The target is an immunoglobulin domain-containing protein from Oreochromis.

Target sequence: MVNLTVTGGSVILQSPVLPVMEGDDVTLLCKTKTTPSNLPAAFYKDGSLIRKQPTGHMTIQHVSRSDEGLYKCDISGHGESPSSWITVTEKPTTTASPTTTALFTFTSLSTTTAPTPGCPP

Starting minibinder sequence: DFSMRFRNKNFKLEFEDDGKGFIMRIFSPSGRLWYRMEIPFSGSSKKRRRYRNRRRRVLREIRRRGSPSISDVRRLRNIMEEYYFSDD

Folding the sequences together gives this model.
């Protein structure tokens, strides 16, 4: 039994507050209260270990929709982070945004992102 | 329990204090979850009150402007992280 009644937490996963665009890179940082991010960390997605990083941060290059999900990390001897959700938004490769905006401009004077639900789910 | 929502044309920002902790969520305008941060309660009621006062200051600014910004979200995340790591 280890009981840390006065402290809130020892490890936090720092993730983006904005959706990550498909094809971009995202860096996740496993932070502790007292130690820089140079501690080895294990990163989990949806409960499964995906990577161990000796530097305490992990970059996912060219993210895809399959990288969307629930992440957490842990640092041996410090514990695990709360989970954080990461959203991946698809690029407008479905042409919903640029093409629909052009059509909308022809039919109305709005310059907003397309009025259609062309934004994917 | 506390619950408050703000929105603009680009996102919705929601706060919830349940019996277990402080929660911040960001949704797309259509309601898709984009971000969730949940910090369990810890420490004294004084520590929680200090957090709530700092949060209230930012929320009052958002209400005065009528719209949240990404800068506000980053400030609120920092306030939550400082609470999470702070000693009492």
């Amino acid at each position: 039994m280890v009981n840390l009644t006065v402290t809130g937490g020892s490890v936090i996963l720092q993730s983006p507050v904005l959706p990550v665009m498909e094809g971009d890179d995202v860096t996740l940082l496993c932070k502790t209260k007292t130690t820089p991010s140079n501690l080895p960390a294990a990163f989990y997605k949806d409960g499964s270990l995906i990577r161990k990083q000796p530097t305490g941060h992990m970059t996912i290059q060219h993210v895809s929709r399959s990288d969307e999900g629930l992440y957490k990390c842990d640092i041996s001897g410090h514990g695990e982070s709360p989970s954080s959700w990461i959203t991946v938004t698809e690029k407008p490769t479905t042409t919903a945004s640029p093409t629909t905006t052009a059509l909308f401009t022809f039919t109305s004077l709005s310059t907003t992102t397309a009025p259609t639900p062309g934004c994917p789910p | 329990d506390f619950s408050m929502r703000f929105r603009n044309k680009n996102f919705k920002l929601e706060f919830e204090d349940d019996g277990k902790g402080f929660i911040m969520r960001i949704f797309s305008p259509s309601g898709r979850l984009w971000y969730r941060m949940e910090i369990p309660f810890s420490g004294s009621s004084k520590k929680r009150r200090r957090y709530r006062n700092r949060r209230r200051r930012v929320l009052r600014e958002i209400r005065r402007r009528g719209s949240p910004s990404i800068s506000d979200v980053r400030r609120l995340r920092n306030i939550m992280e400082e609470y999470y790591f702070s000693d009492d």

All structures and outcomes here are computed, and none has been tested by experiment.

## Variant 1

Q: What does R36M+R74Y do to the starting binder?

A: Predicted affinity is higher, and this variant becomes the baseline. In binder helix 2, R74 only grazed target V17, whereas Y74 packs against it. On strand 4, M36 brushes target S84 and W85, much as the arginine did. An aromatic ring covering an exposed valine is a plausible gain, though the two mutations are not tested separately.

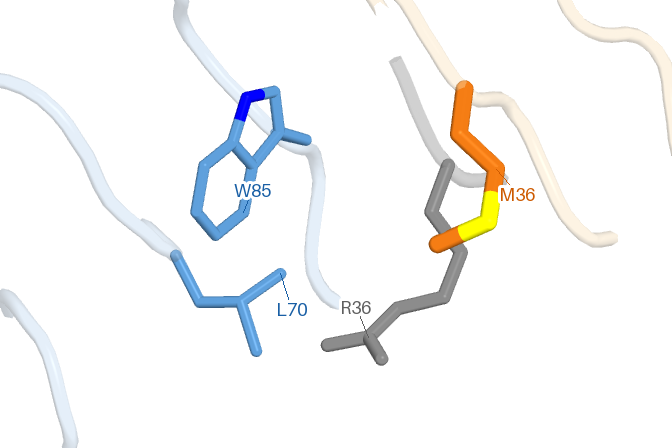
R36M beside target L70 and W85, with the old side chain gray, the new one orange and target residues blue. Throughout, dashed lines are the polar contacts of just the one model drawn; the discussion ignores those that don't recur across predictions.

## Variant 2

Q: How does Y35F+E38A+V73R+Y74T fare?

A: Predicted affinity is much lower, with no reliable bound pose. In the baseline, binder Y35, V73 and Y74 all pack on target V17, while E38 only skims target P82. Putting a charge at 73 and removing the ring at 74 probably spoils that hydrophobic cluster.

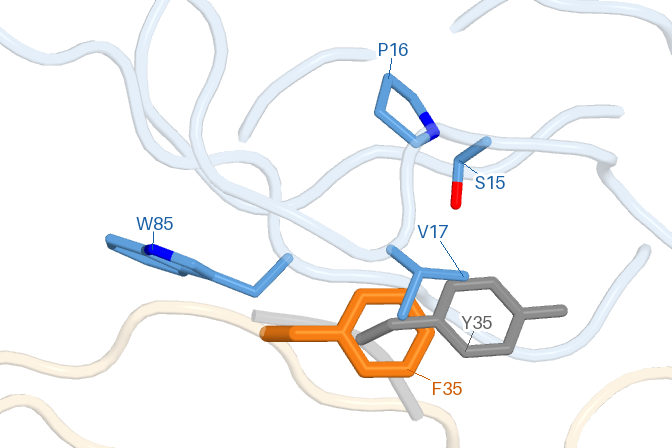
Y35F near target P16, V17 and W85.

## Variant 3

Q: What happens with R32H+L33F+W34F+V73E?

A: The variant has far lower predicted affinity and cannot be placed with confidence. Binder R32 made a salt bridge to target E68, L33 packed on target W85, and W34 lay against target L18, P19 and T87. Histidine is unlikely to keep that bridge, and E73 brings a charge toward target V17. Any of these changes could contribute.

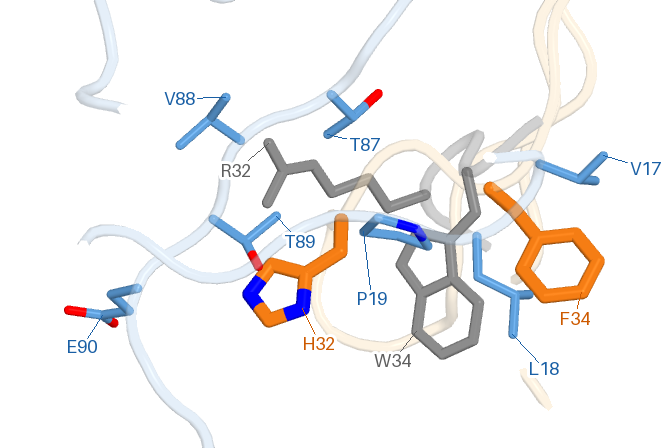
W34F and R32H with target L18, P19, T87 and V88.

## Variant 4

Q: What about I26K+Y35R+M37F, in strands 3 and 4?

A: Predicted affinity drops sharply, and the pose is uncertain. Binder I26 and Y35 both packed on target V17, while M37 had only a glancing contact with target I12. Burying lysine and arginine against a valine would cost them their water without offering an opposite charge, a likely reason for the loss.

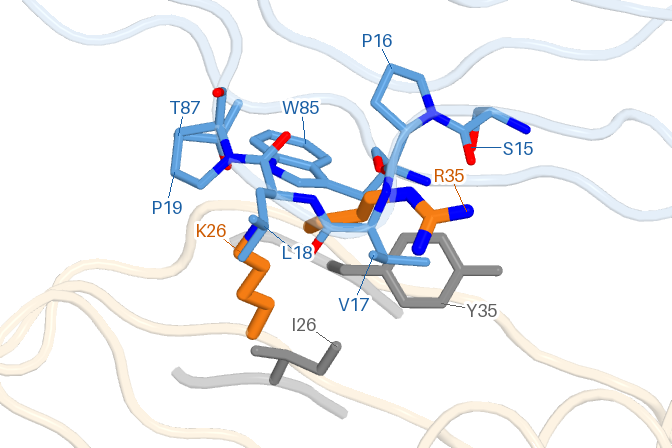
Y35R and I26K laid onto the baseline pose, near target P16, V17 and L18.

## Variant 5

Q: Where does the hydrophobic pair Y35I+M37I lead?

A: It leads to much lower predicted affinity, without a trustworthy pose. Binder Y35 covered target P16 and V17, and M37 just reached target I12. Isoleucine is shorter than either and branches near the backbone, so shape may matter here as well as hydrophobicity.

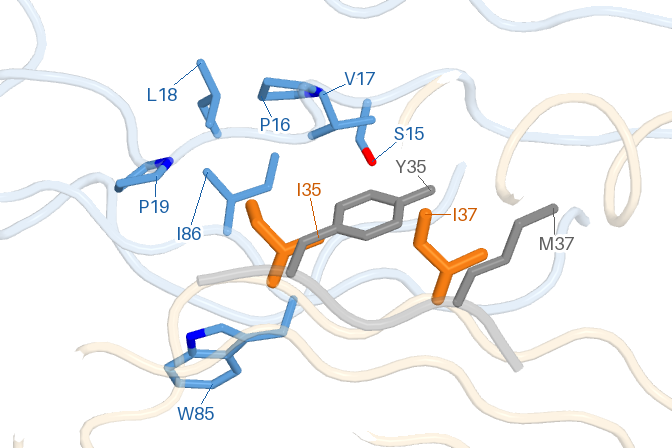
Y35I and M37I near target P16, V17 and W85.

## Variant 6

Q: How does K9I+Y35D+F85Y compare with the baseline?

A: Predicted affinity is far lower, and no convincing complex emerges. Aspartate replaces the binder ring on target P16 and V17 with a small charge. Binder F85 lay against target G9 to I12 and K31 to K33, where an added hydroxyl may not fit. Binder K9 had no consistent target contact.

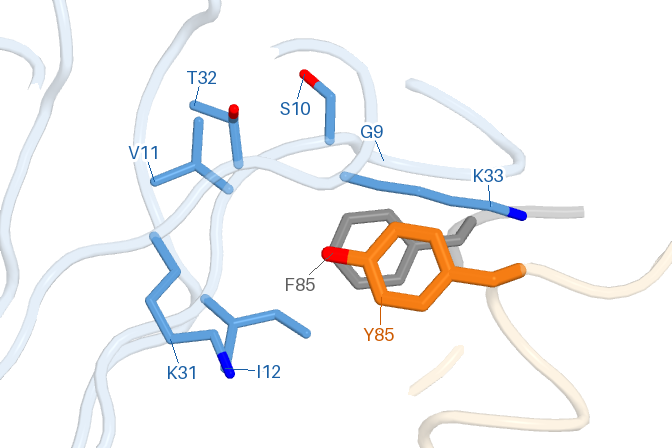
F85Y among target S10, I12 and K33.

## Variant 7

Q: What follows from K9L+I70W+Y74I+Y84N?

A: A large fall in predicted affinity follows, and the binder has no dependable placement. Binder I70 packed on target L18 and Y74 on target V17. Binder Y84 touched target G9, V11, I12 and P82 and hydrogen-bonded to the V11 backbone. Tryptophan may crowd its site, while the smaller residues at 74 and 84 may leave gaps.

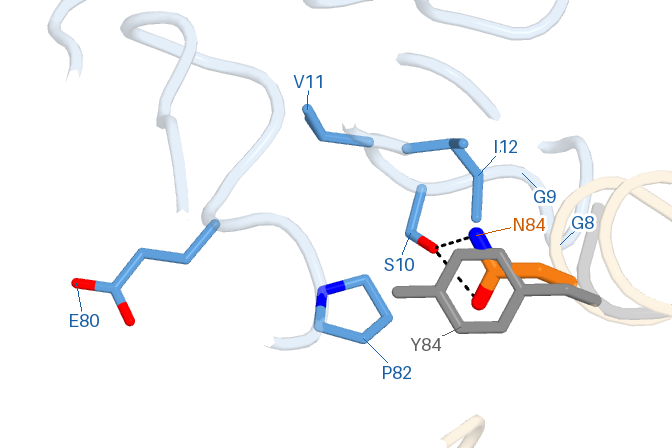
Y84N with target G9, V11, I12 and P82.

## Variant 8

Q: How do the acidic mutations N10D+Y35D+M37E fare?

A: Predicted affinity is much lower, with the pose unresolved. Binder N10 had no stable contact, but Y35 and M37 faced target P16, V17 and I12. Those nonpolar side chains offer carboxylates no partner, which probably makes burial costly.

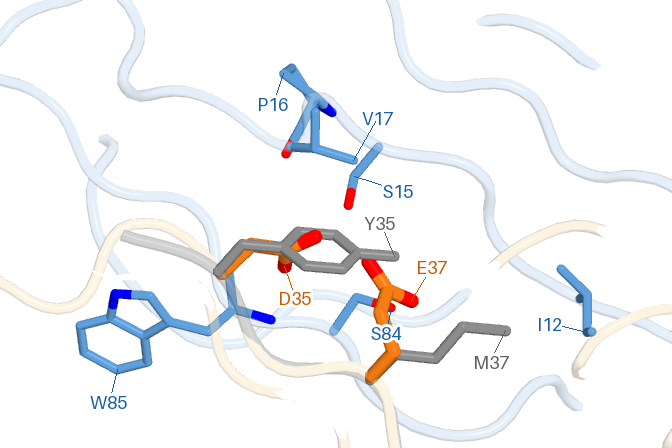
Y35D and M37E laid onto the baseline pose, near target I12, P16 and V17.

## Variant 9

Q: What is the effect of L33T+E38R+F85G?

A: Predicted affinity is lower, though a pose survives. Binder T33 still packs on target W85 and makes backbone hydrogen bonds, and R38 only skims the target. Glycine at 85 gives up the broad packing of phenylalanine, hardly reaching target S10 and K33. The salt bridge from binder E81 to target K31 also goes, as does binder Y84's hydrogen bond to target V11. The emptied site at 85 seems the likeliest cause.

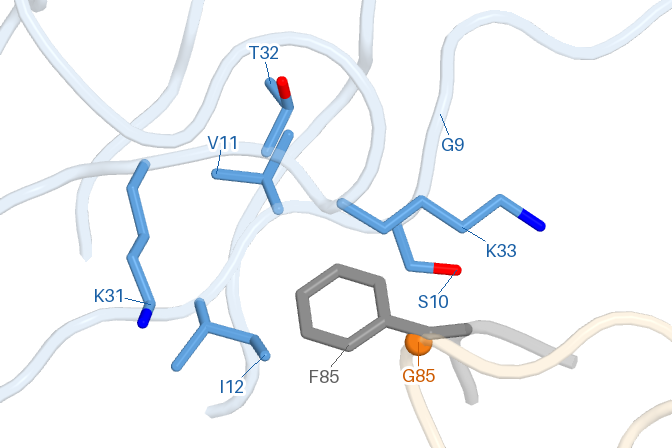
F85G beside target S10, I12 and K33.

## Variant 10

Q: What comes of N10H+Y35W+F85H?

A: Predicted affinity falls a long way, and no pose is well supported. Tryptophan may be too large for the space binder Y35 filled at target P16 and V17. Histidine keeps a ring at 85 but is more polar than phenylalanine, which may suit target I12 poorly. Binder position 10 had no lasting contact to lose.

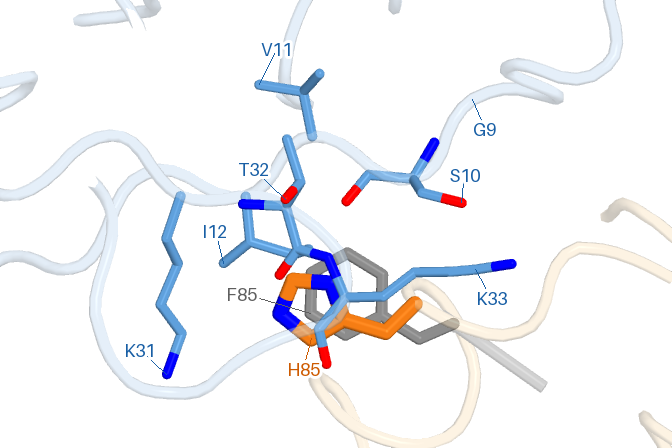
F85H near target V11, I12 and K33.

## Variant 11

Q: Which way does W34Y+E81N+F85L go?

A: Predicted affinity is higher, making this the new baseline. Binder L85 packs on target S10, I12 and K33 and adds a backbone hydrogen bond to K33. Binder Y34 loses tryptophan's packing on target L18 and T87 but keeps P19 and the backbone bond to T87. Binder N81 still touches target I12, without the salt bridge to K31, and Y84 moves its hydrogen bond from the target's V11 backbone to that of E80. A compact hydrophobe at 85 may let the helix settle better, but the credit cannot be divided.

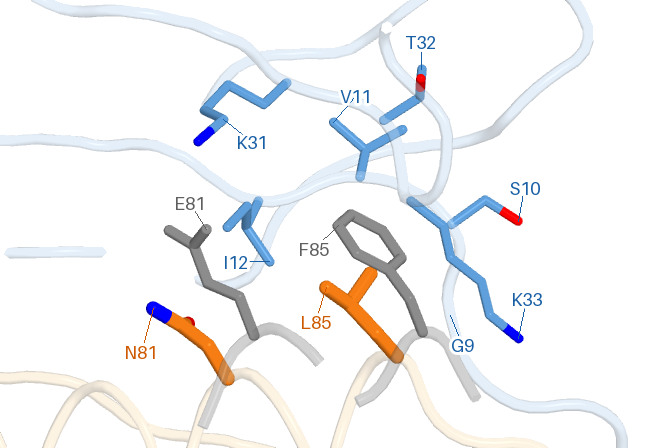
F85L and E81N with target S10, I12, K31 and K33.

## Variant 12

Q: What does L33I+M36K+N81E+Y84V do?

A: Predicted affinity is about the same, so the baseline stays. Binder positions 33 and 36 keep their backbone hydrogen bonds to target T87 and W85, respectively, and 81 still packs on target I12. Binder V84 packs on target I12 and P82 but loses tyrosine's hydrogen bonds. Binder L85 trades its bond to target K33 for packing on T32, and R32 no longer sits near the like charge of target R65. Gains and losses may cancel.

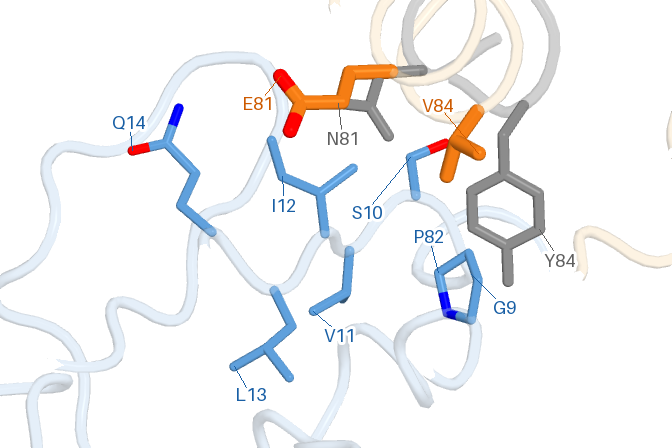
Y84V and N81E near target G9, I12 and P82.

## Variant 13

Q: How does M24L+Y35F+L76I turn out?

A: This variant has higher predicted affinity and takes over as the baseline. Binder F35 packs on target P16 and V17 just as tyrosine did, and positions 24 and 76 make no regular target contact before or after. The contacts do not explain the gain; better packing within the binder is one possibility. The tyrosine hydroxyl appears dispensable, so variant 2 probably suffered from its other mutations.

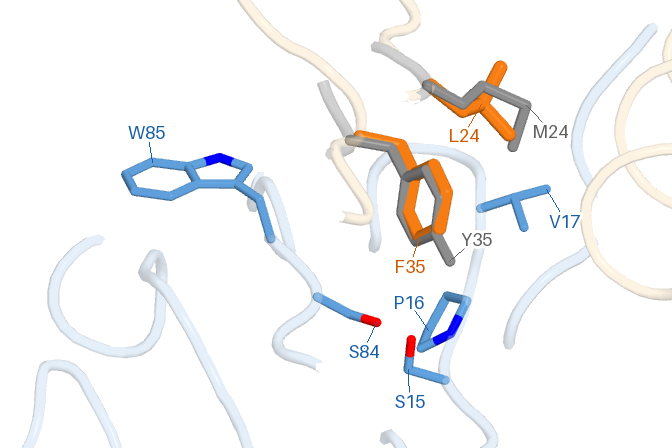
Y35F and M24L, with target P16, V17 and W85.

## Variant 14

Q: And M36F+E38Q+R77K+L85Y?

A: Predicted affinity is far lower, with no credible pose. Binder M36 and E38 paired through their backbones with target W85 and S83, bonds that need no particular side chain. Binder R77 packed on target V17 and hydrogen-bonded to the S15 backbone, which lysine may not reproduce. Tyrosine at 85 again accompanies a lost pose and may crowd the site by target I12 and K33.

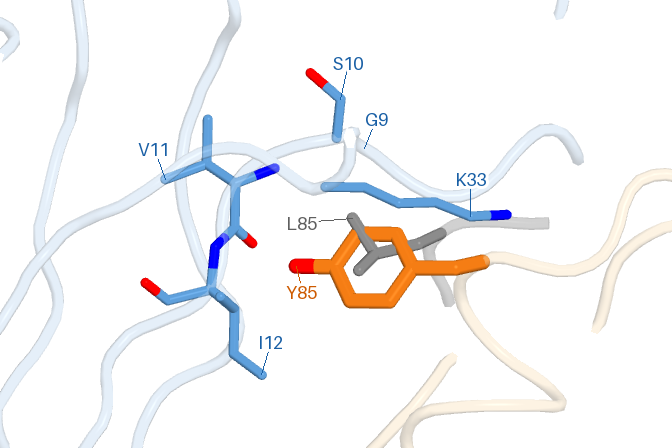
L85Y beside target S10, I12 and K33.

## Variant 15

Q: What results from F15V+S42R+E82D+D87N?

A: Predicted affinity is higher, and these mutations join the baseline. Binder S42, in a loop, had no steady contact, but R42 reaches out to hydrogen-bond with the target T7 backbone and pack on G8. Binder M37 now packs on target P82. Against that, N87 gives up aspartate's salt bridge to target K33, and L85 loses its hydrogen bond there. Binder positions 15 and 82 stay out of contact. The long arginine is the most visible explanation, though it is not isolated.

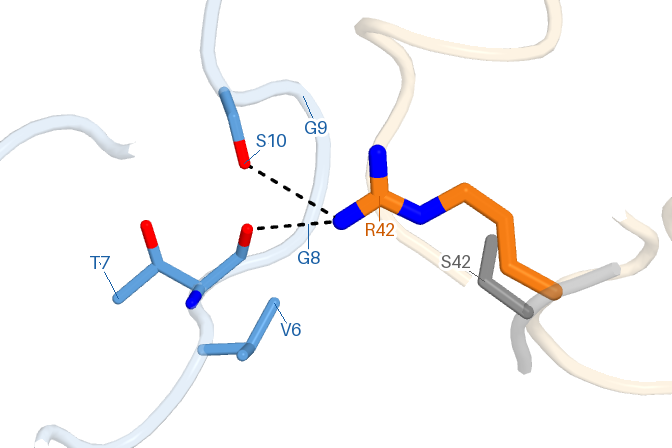
S42R with target T7, G8 and G9.

## Variant 16

Q: What happens with the smaller side chains of I70V+V73A?

A: Predicted affinity is lower. Binder V70 still packs on target L18, but A73 scarcely reaches target V17, where valine fitted. A new hydrogen bond from binder Y74 to the V17 backbone does not make up the difference, which suggests that close packing here matters.

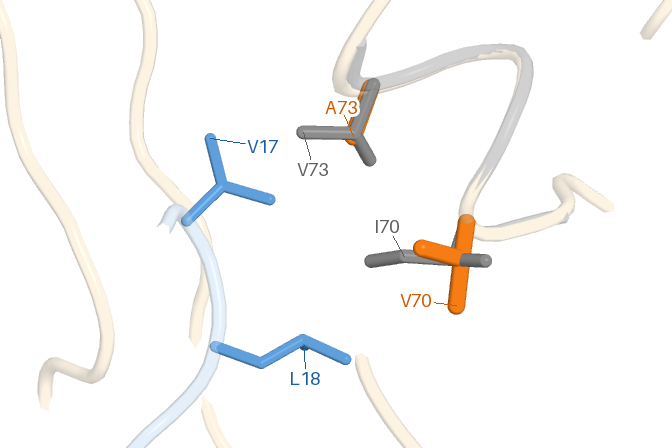
I70V and V73A near target V17 and L18, with the old binder laid onto the new pose.

## Variant 17

Q: How does K9S+I70V fare?

A: Predicted affinity is much lower, and the pose becomes unreliable. Binder I70 packed on target L18, yet valine kept that contact in variant 16, and K9 has no persistent contact. The contacts leave this result unexplained. Every variant that replaces K9 loses its pose, hinting at an indirect role, but none changes it alone.

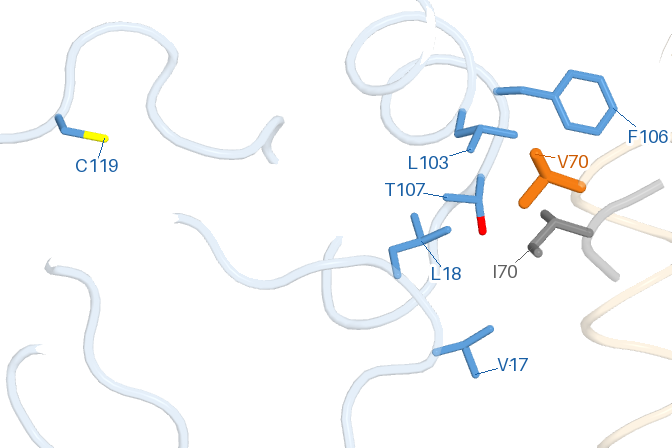
I70V with target V17, L18, L103 and F106.

## What the target wants

Variant 15 is the best design, with far higher predicted affinity than the start. It carries the mutations of variants 1, 11, 13 and 15.

Final sequence: DFSMRFRNKNFKLEVEDDGKGFILRIFSPSGRLYFMMEIPFRGSSKKRRRYRNRRRRVLREIRRRGSPSISDVYRIRNIMNDYYLSND

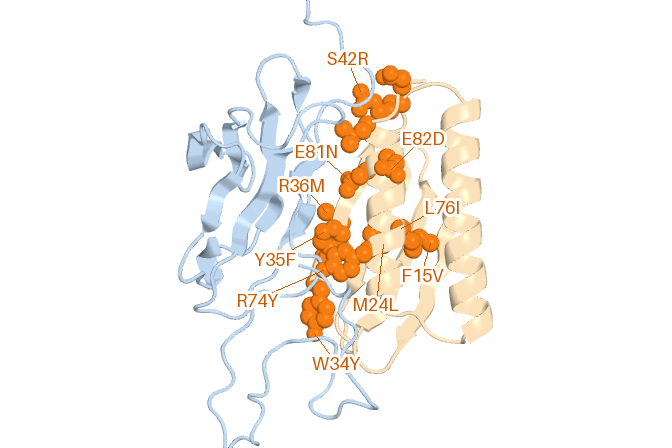
The final complex, with the target pale blue, the binder pale orange and side chains that differ from the start as orange spheres.

The predictions favor a binder that surrounds target V17 and L18 with well-fitted nonpolar surface: phenylalanine or tyrosine at binder 35, isoleucine at 70, valine at 73 and tyrosine at 74, with R77 also bonding to the target S15 backbone. Binder 33, 34 and 36 supply backbone hydrogen bonds to target W85 and T87 and accept some side-chain variety, while R32 pairs with target E68.

At the other end, the predictions favor leucine at binder 85 against target S10 to I12 and K33, a tyrosine or valine at 84 on target P82, and arginine at 42 reaching target T7.

They disfavor charges at binder 26, 35 and 73, a smaller residue at 73, isoleucine or tryptophan at 35, and glycine, histidine or tyrosine at 85. Binder K9 is safest left alone. Because mutations always came in groups, these preferences remain inferences.